A phenylalanine on a surface helix is the most distinctive residue of this site on archaeal N-methyl-L-tryptophan oxidase. Near it lie other nonpolar side chains, a short strand and loops rich in charged residues. The binder is a 68-residue minibinder. All structures and outcomes here are computed predictions, not laboratory measurements.

Target sequence: MPDTSYDTIVIGVGGMGSAAVYQLAKRGHDVLGIERYDIPHRRGSSHGDTRIFRLTQPEHPDYVPLAERARTLWRRLEAESGADLLTTTGSIHAGPEGSEVVAGAVDSCEAHDVPYEVLSGTELNERFPGYELPDGHRGVFQPDGGYLACERAISTHVEQAFSHGATVRAREAVREVDIGENDVTVRTDRDEYTADSLVVAAGAWAGKQLEFLSDFLTPERRIMGWFQPKAPDRFAPSNFPVFSVDVPAGHYYGFPVFERSGFKIGMTPESPAPIDPDEWDDEPTVDDERDLRRLLDDNFPDAAGETLRLTTCIITSSEDGHFYLDTHPEYGHVSIAAGFTGHGYKFCSVVGEVLADFATDGATDNPIDVHRFEDRI

Starting binder sequence: LTYSEPTDEQLDKYFELLKKYPDDEEKVYEIVKKIAEENDSASLVFNVIFFVFQYFGYDFNKYMPFLR

The predicted pose of the binder on its target:
């Protein structure tokens, strides 16, 4: 029997692609996942120990049903594998009173009956002593928030996919994709494969794989840092919710101490520059460390200890800020997940389900209208 | 010894070490076991096991106990 013909090929085995391979294998499909790098790897968007889980996204309330389904699927994966993936700590969206981040979080919670509390900066700082937000700020506390162990989740999806008969190949670069009327041919640096359907979950390389998306996706550099807390108990998962905050220094996100890794933060620069994912400088700089420390000095001074680690990553911004999750405009047997814009990791589980639904059924019951291509490309 | 995230260089060194024993599954198993005992990173150990599966075709499940 030839090992080069499959029901479905998945290009990219990161956060989204590993979930798709798992879901397809679990349905009994003969699936091949192809990854250019190691699994998991540090060349994309899915490394750095943790990613925020939260039910709401300030930009649009329709994210809530997807996040609820994602949570169900994360808990199911934990039950099936025995892995600890999703830790509930609570989450905080915070910014100046009247800001879009605060108003959007409240609107999303109200639209979907998500439990929340609105706290003043003073109330928030008293309740969570690691925080020092200005009194003119407001925080939306959501007790259902937390974080995902992101590399572990990729490994767990792949491990479970293997138990269901999936084929996964690492360190194998896709060079050419030929989409036929009812099939696909994928050529790599090692072999040629055919399948009835294709899933493209290529992260920062999606615009290079799919020319029609290239003008709508912008890979961008991000920086993350880990710092030694001066007061460690204040930053333990039981005492410290994850956060996304707008403060005078900029927009930042962060986590309690995950295992032994220190206090992790990251930032979204005000004017991010696009990068080429094949030709960018991934070395952290002194300026990166300085920019991260502004948050510590101003808003988390009890975490402003020694720098333990700095790491860059790539995010891929979509033109309108919403990720793409749809079938190809011309080829219904090709499905695509791209442009997760730095907030998409929490959805990997449900995105995998949607991609599998497309590959097996040509449609999904998940509410993805905001994420489809129509009127957005 | 300090704990650190695996580098590409560290992974490549382990892979090249394993490639030295293309027909000695027992030696490969012993090397992977030692790598797993010496490293706290589940990501590193998973990548080594995955390489052994992909490069040699050895049974993935034989090595899964190292991912505790």

At the start, binder helix 3 lays F46, F50 and F53 across a patch that includes target I39, V158 and that phenylalanine, F162. Helices 1 and 4 and the N-terminal loop add flanking contacts. This design is the first running best.

## Variant 1: F50W and F60W

Per the prediction, F50W with F60W appears to compromise binding. Binder F50 sits among target I39, F162 and the V168 to A170 strand, while F60, in helix 4, leans on target F162. With two tryptophans, the binder cannot be placed reliably. The larger rings may crowd the patch, though neither swap is isolated here.

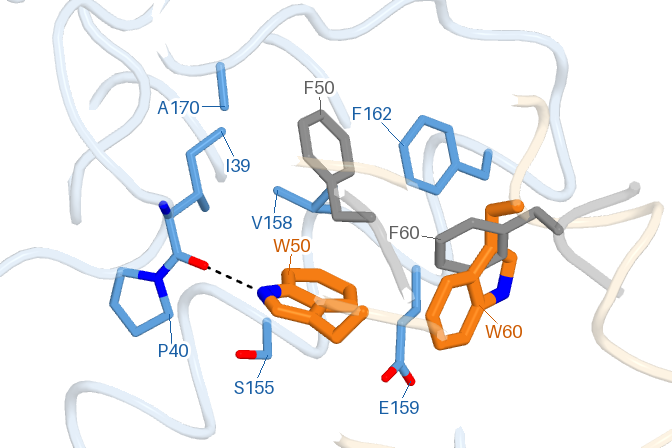
F50W and F60W near target I39, V158 and F162, with old side chains gray, new ones orange and target residues blue. Only one of the repeated predictions is pictured each time, with dashes for its possible hydrogen bonds; the text counts only contacts that most of the models share.

## Variant 2: E5L and F50D

If the binder undergoes E5L and F50D, its complex is predicted to form less readily. Binder E5, in the N-terminal loop, touches target R42 and pairs with R309, but lies near the like-charged E151. Leucine cannot keep that salt bridge, and aspartate at position 50 brings charge to a largely nonpolar patch. Either could explain why no dependable binding mode emerges.

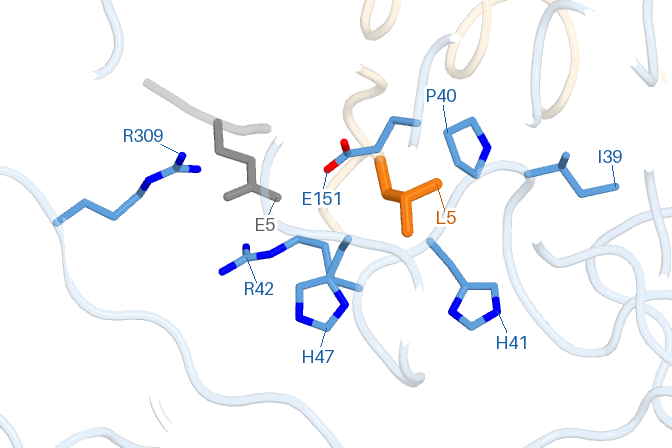
E5L, overlaid on the earlier pose, near target R42, E151 and R309.

## Variant 3: F46W and F50M

For F46W with F50M, the computed verdict is detrimental. Binder F46 rests against target I39, S155 and V158, one helical turn from F50. The variant's placement is uncertain, so its new contacts are unknown. Extra bulk at position 46 or a more flexible chain at 50 may spoil the fit.

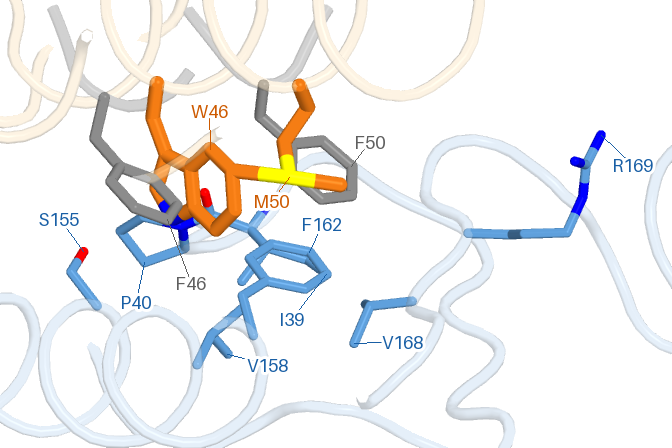
F46W and F50M beside target I39, S155, V158 and F162.

## Variant 4: E5K and F60Y

In short, E5K with F60Y gives worse predicted binding. Lysine might suit target E151, but would also face target R42 and R309, while tyrosine adds a hydroxyl to the ring that meets target F162. No well-defined complex is available to distinguish these effects.

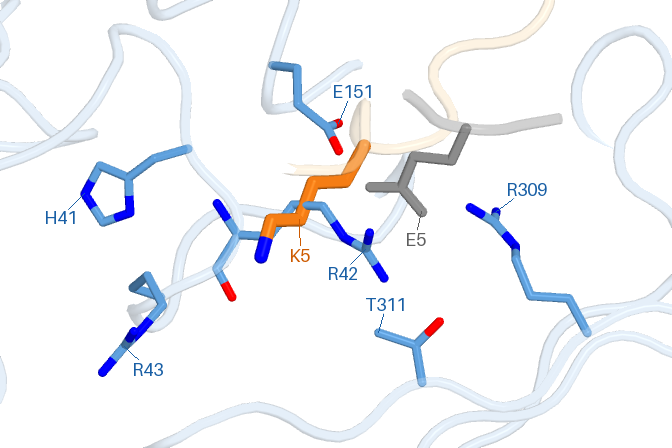
E5K, overlaid on the earlier pose, near target R42, R43, E151 and R309.

## Variant 5: N47V and Q54A

As modelled, N47V with Q54A appears to weaken binding. Both original helix 3 residues hydrogen-bond to the target backbone, N47 at I39 and P40, and Q54 at A170. Valine and alanine side chains cannot make such bonds, which may be why the binder finds no clear position. The starting design remains the running best.

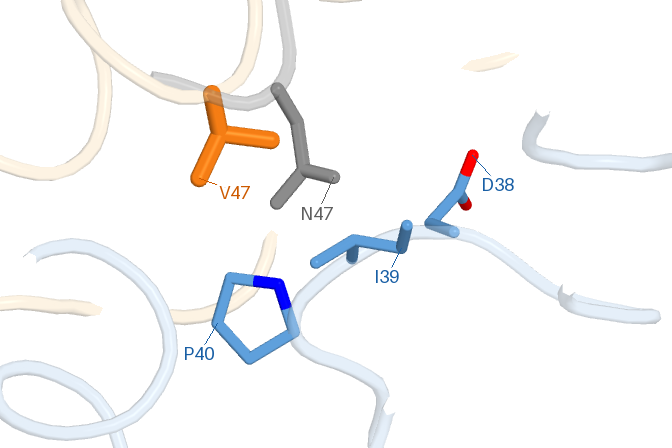
N47V, overlaid on the earlier pose, beside target D38, I39 and P40.

## Variant 6: E5Y and S43L

With E5Y and S43L, the complex is expected to form far more readily. Binder Y5 lies against target H41, R42 and E151 and hydrogen-bonds to E151, replacing a like-charge approach at the cost of the R309 salt bridge. In helix 3, L43 presses on target P40, which serine only grazed.

Elsewhere, binder Y3, N61 and L67 gain contacts and D8 no longer sits close to target D38, while D12 loses its salt bridge to target R171 and N47 its bond to target I39. Both swaps plausibly improve the fit to the target loop around P40, but their shares cannot be separated. Both carry forward in the new running best.

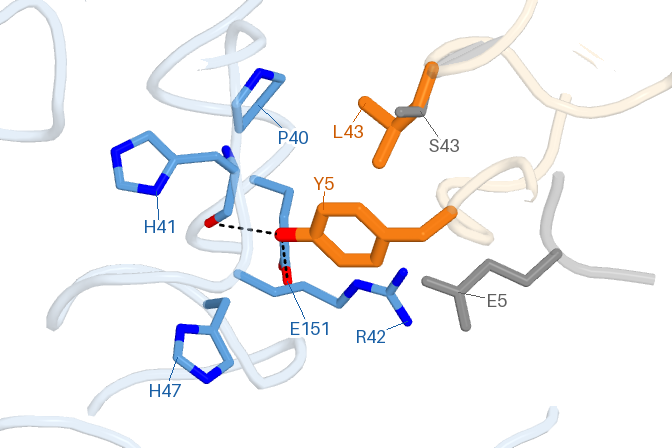
E5Y and S43L, with the old binder overlaid on the new pose, near target P40, H41, R42 and E151.

## Variant 7: Y5D and F53S

The predicted verdict on Y5D with F53S is strongly detrimental. Aspartate gives up the tyrosine's packing and hydrogen bond and returns a negative charge to the vicinity of target E151. Binder F53 touches target T167 in the running best, whereas serine makes no lasting contact. Binder Y3 and M64 also lose packing, so the damage may be spread across the interface.

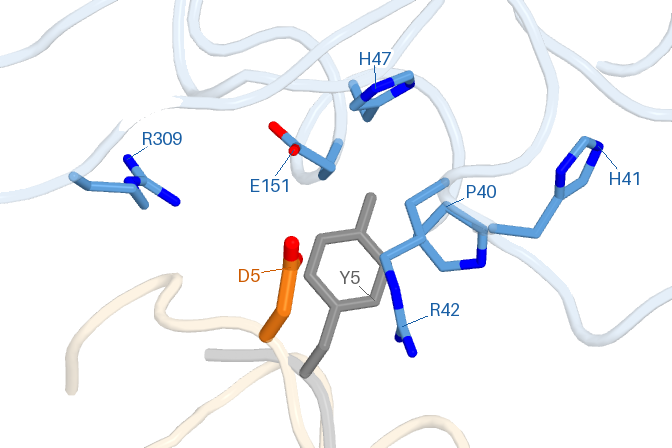
Y5D near target H41, R42, E151 and R309.

## Variant 8: D40N

The short version for D40N is much worse predicted binding. This binder loop position has no stable contact with the target as either residue. Elsewhere, binder Q54 loses packing on target A170, N61 loses its bond to the target F162 backbone, and D8 nears the like-charged target D38. The contacts do not explain how so small a swap has so large an effect.

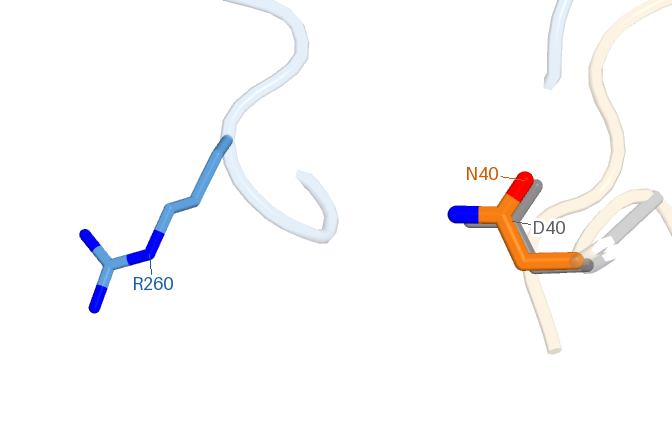
D40N shown with target R260.

## Variant 9: Y5E and Q54V

Per the prediction, Y5E with Q54V appears to compromise binding severely. Glutamate removes the ring that lies on target H41 and R42 and restores an acid near E151. Valine cannot reproduce the bond from binder Q54 to the target A170 backbone. Both losses may matter, but the variant yields no trustworthy arrangement to inspect.

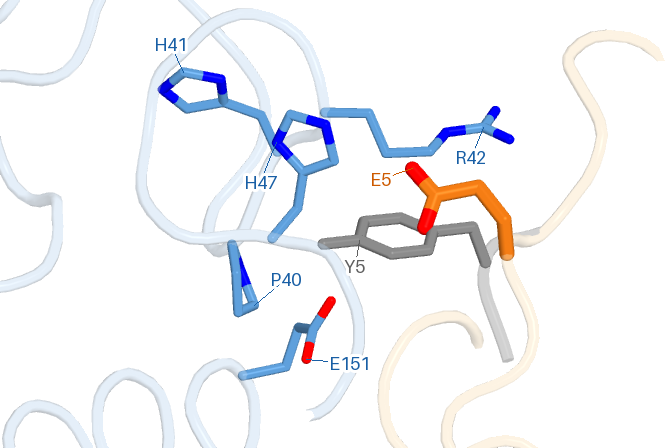
Y5E, overlaid on the earlier pose, near target H41, R42 and E151.

## Variant 10: F46K and F60Y

If the binder takes F46K and F60Y, the modelled complex forms far less readily. Binder F46 spans target I39, S155, V158 and E159, while lysine keeps only S155. Binder Y60 retains target F162 and adds packing and a hydrogen bond with E159, although N61 and L67 lose contacts. Lost nonpolar coverage at position 46 is a plausible cause, but it is not tested alone.

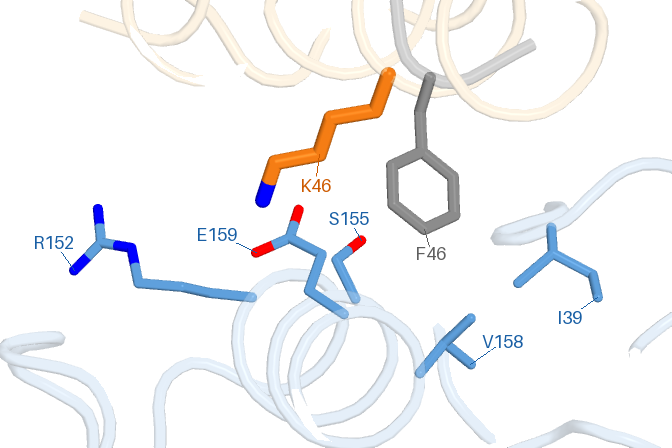
F46K beside target I39, S155, V158 and E159.

## Variant 11: Y5I and N61F

For Y5I with N61F, the computed verdict is sharply detrimental. Binder Y5 hydrogen-bonds to target E151, and N61, in helix 4, to the backbone of target F162. Neither replacement has a polar group to do the same, and the binder's position becomes uncertain. Hydrophobicity alone seems insufficient at one or both sites.

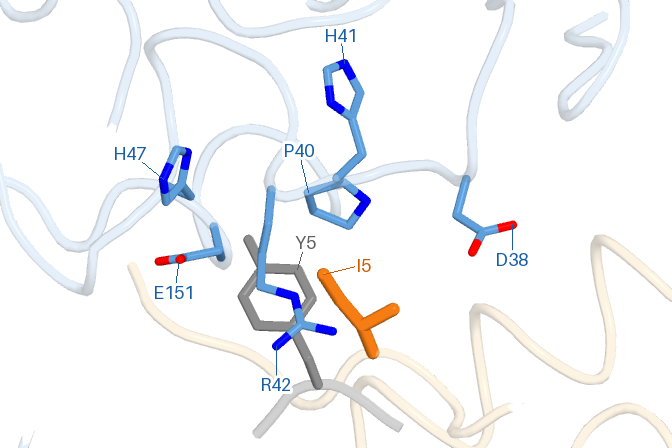
Y5I, overlaid on the earlier pose, near target P40, H41, R42 and E151.

## Variant 12: Y5W and M64Q

In brief, Y5W with M64Q gives much worse expected binding. Tryptophan covers target P40, H41, R42 and E151 but lacks the hydrogen bond to E151. In helix 4, binder M64 rests on target E159 and S163, which glutamine merely brushes. The missing bond, the looser packing or both may be responsible.

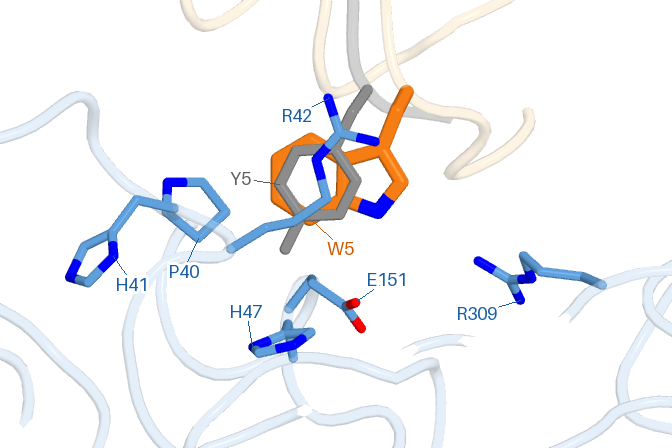
Y5W near target P40, H41, R42 and E151.

## Variant 13: F50W

As modelled, F50W alone appears to weaken binding greatly. In the running best, binder F50 is surrounded by target I39, V158, F162, V168 and A170. Tryptophan leaves no credible docking arrangement, suggesting that this space cannot accommodate its larger ring. Variant 6 remains the running best.

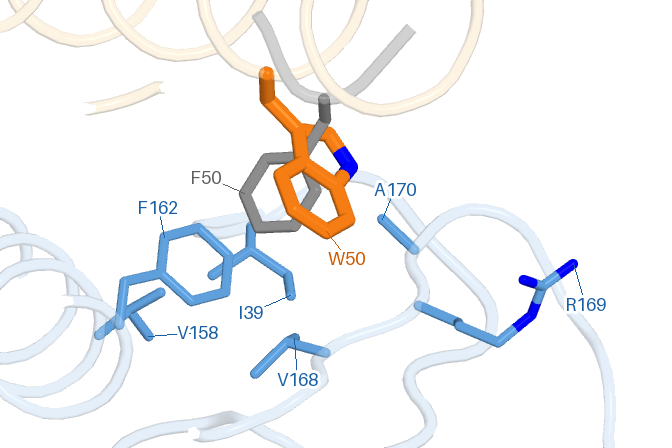
F50W among target I39, V158, F162, V168 and A170.

## Variant 14: F50I

With F50I, the complex is predicted to form far more readily. Isoleucine keeps only target I39 from the phenylalanine's wider set of partners, so its own contacts do not explain the gain. Elsewhere, binder Y5 reaches target P40 and D12 regains its salt bridge to target R171, although Y3 leaves target E151 and D8 approaches target D38. A compact, branched side chain may let the whole binder settle more favorably. F50I carries forward in the running best.

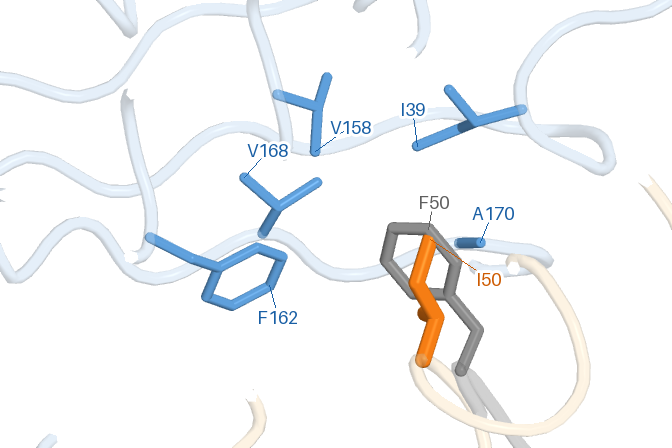
F50I among target I39, V158, F162, V168 and A170.

## Variant 15: F53N and Y55E

The predicted verdict on F53N with Y55E is beneficial. Binder F53 contacts target F162 and T167, whereas asparagine only skims F162. Also in helix 3, Y55 has no persistent target partner, but E55 forms a salt bridge with target R190. The new charge pair may outweigh the lost packing, though neither swap is isolated. Both join the running best.

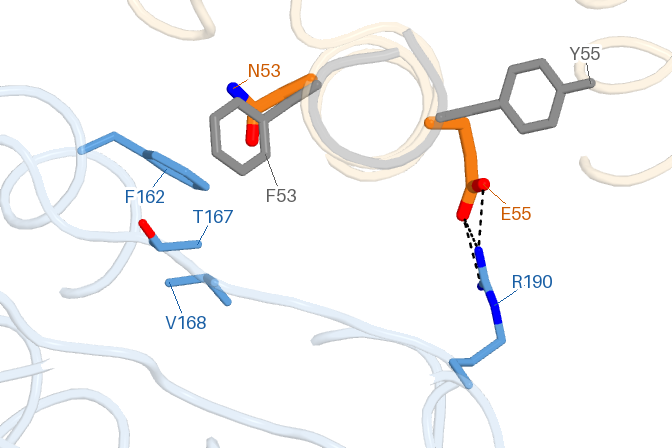
F53N and Y55E near target F162, T167 and R190.

## Variant 16: Y5K and L11Y

The short version for Y5K with L11Y is far worse predicted binding. Binder Y5 by now contacts target P40, H41, R42, H47 and E151, while lysine keeps only R42. In helix 1, Y11 lies against target D38, which leucine hardly reached. Binder D12, L43 and I50 also lose contacts, suggesting a disturbance beyond the swapped positions. Neither swap is kept.

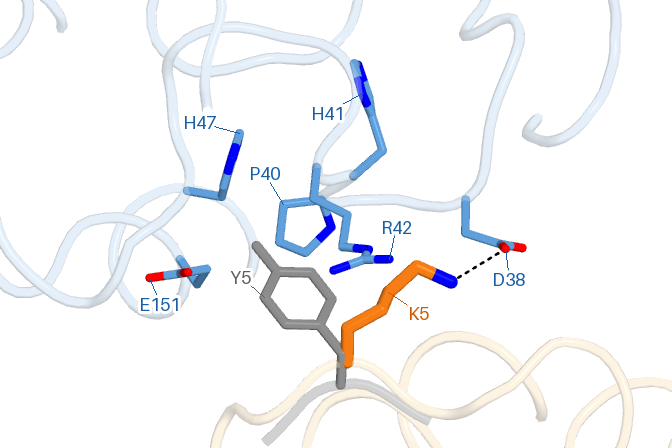
Y5K near target P40, H41, R42, H47 and E151.

## The best design and what the target favors

Variant 15 is the best overall, carrying E5Y, S43L, F50I, F53N and Y55E. Its predicted binding is far better than that of the start, and its interface is modelled with confidence.

Final binder sequence: LTYSYPTDEQLDKYFELLKKYPDDEEKVYEIVKKIAEENDSALLVFNVIIFVNQEFGYDFNKYMPFLR

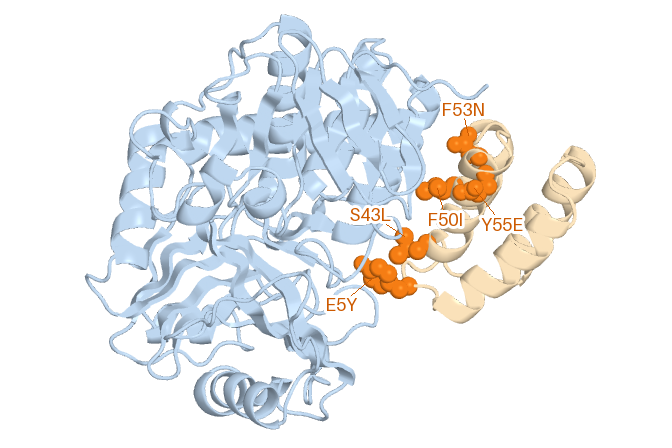
The final complex, with the target pale blue, the binder pale orange and side chains that differ from the start as orange spheres.

The predictions favor a nonpolar face on binder helix 3, with leucine at 43 against target P40, phenylalanine at 46 across target I39, S155 and V158, and isoleucine at 50 against target I39. Position 50 has the cleanest evidence, since single swaps put isoleucine far above phenylalanine and tryptophan far below it. At binder position 5 they favor tyrosine, which both covers the target loop around H41 and hydrogen-bonds to target E151. Every variant that replaces it fares much worse, although each also carries a second swap.

Around this core, the favored design uses the amides of N47, Q54 and N61 to bond to the target backbone, and the acids D12 and E55 to pair with target R171 and R190. Binder F60 and M64 supply nonpolar packing along the target helix bearing E159 and F162, while position 53 need not be aromatic.

The predictions argue directly against tryptophan at binder position 50 and against exchanging D40 for asparagine, despite its lack of a stable target contact. More tentatively, from paired swaps, they disfavor charge at 46 or 50, an acid at 5, and nonpolar replacements for the amides that hold the target backbone.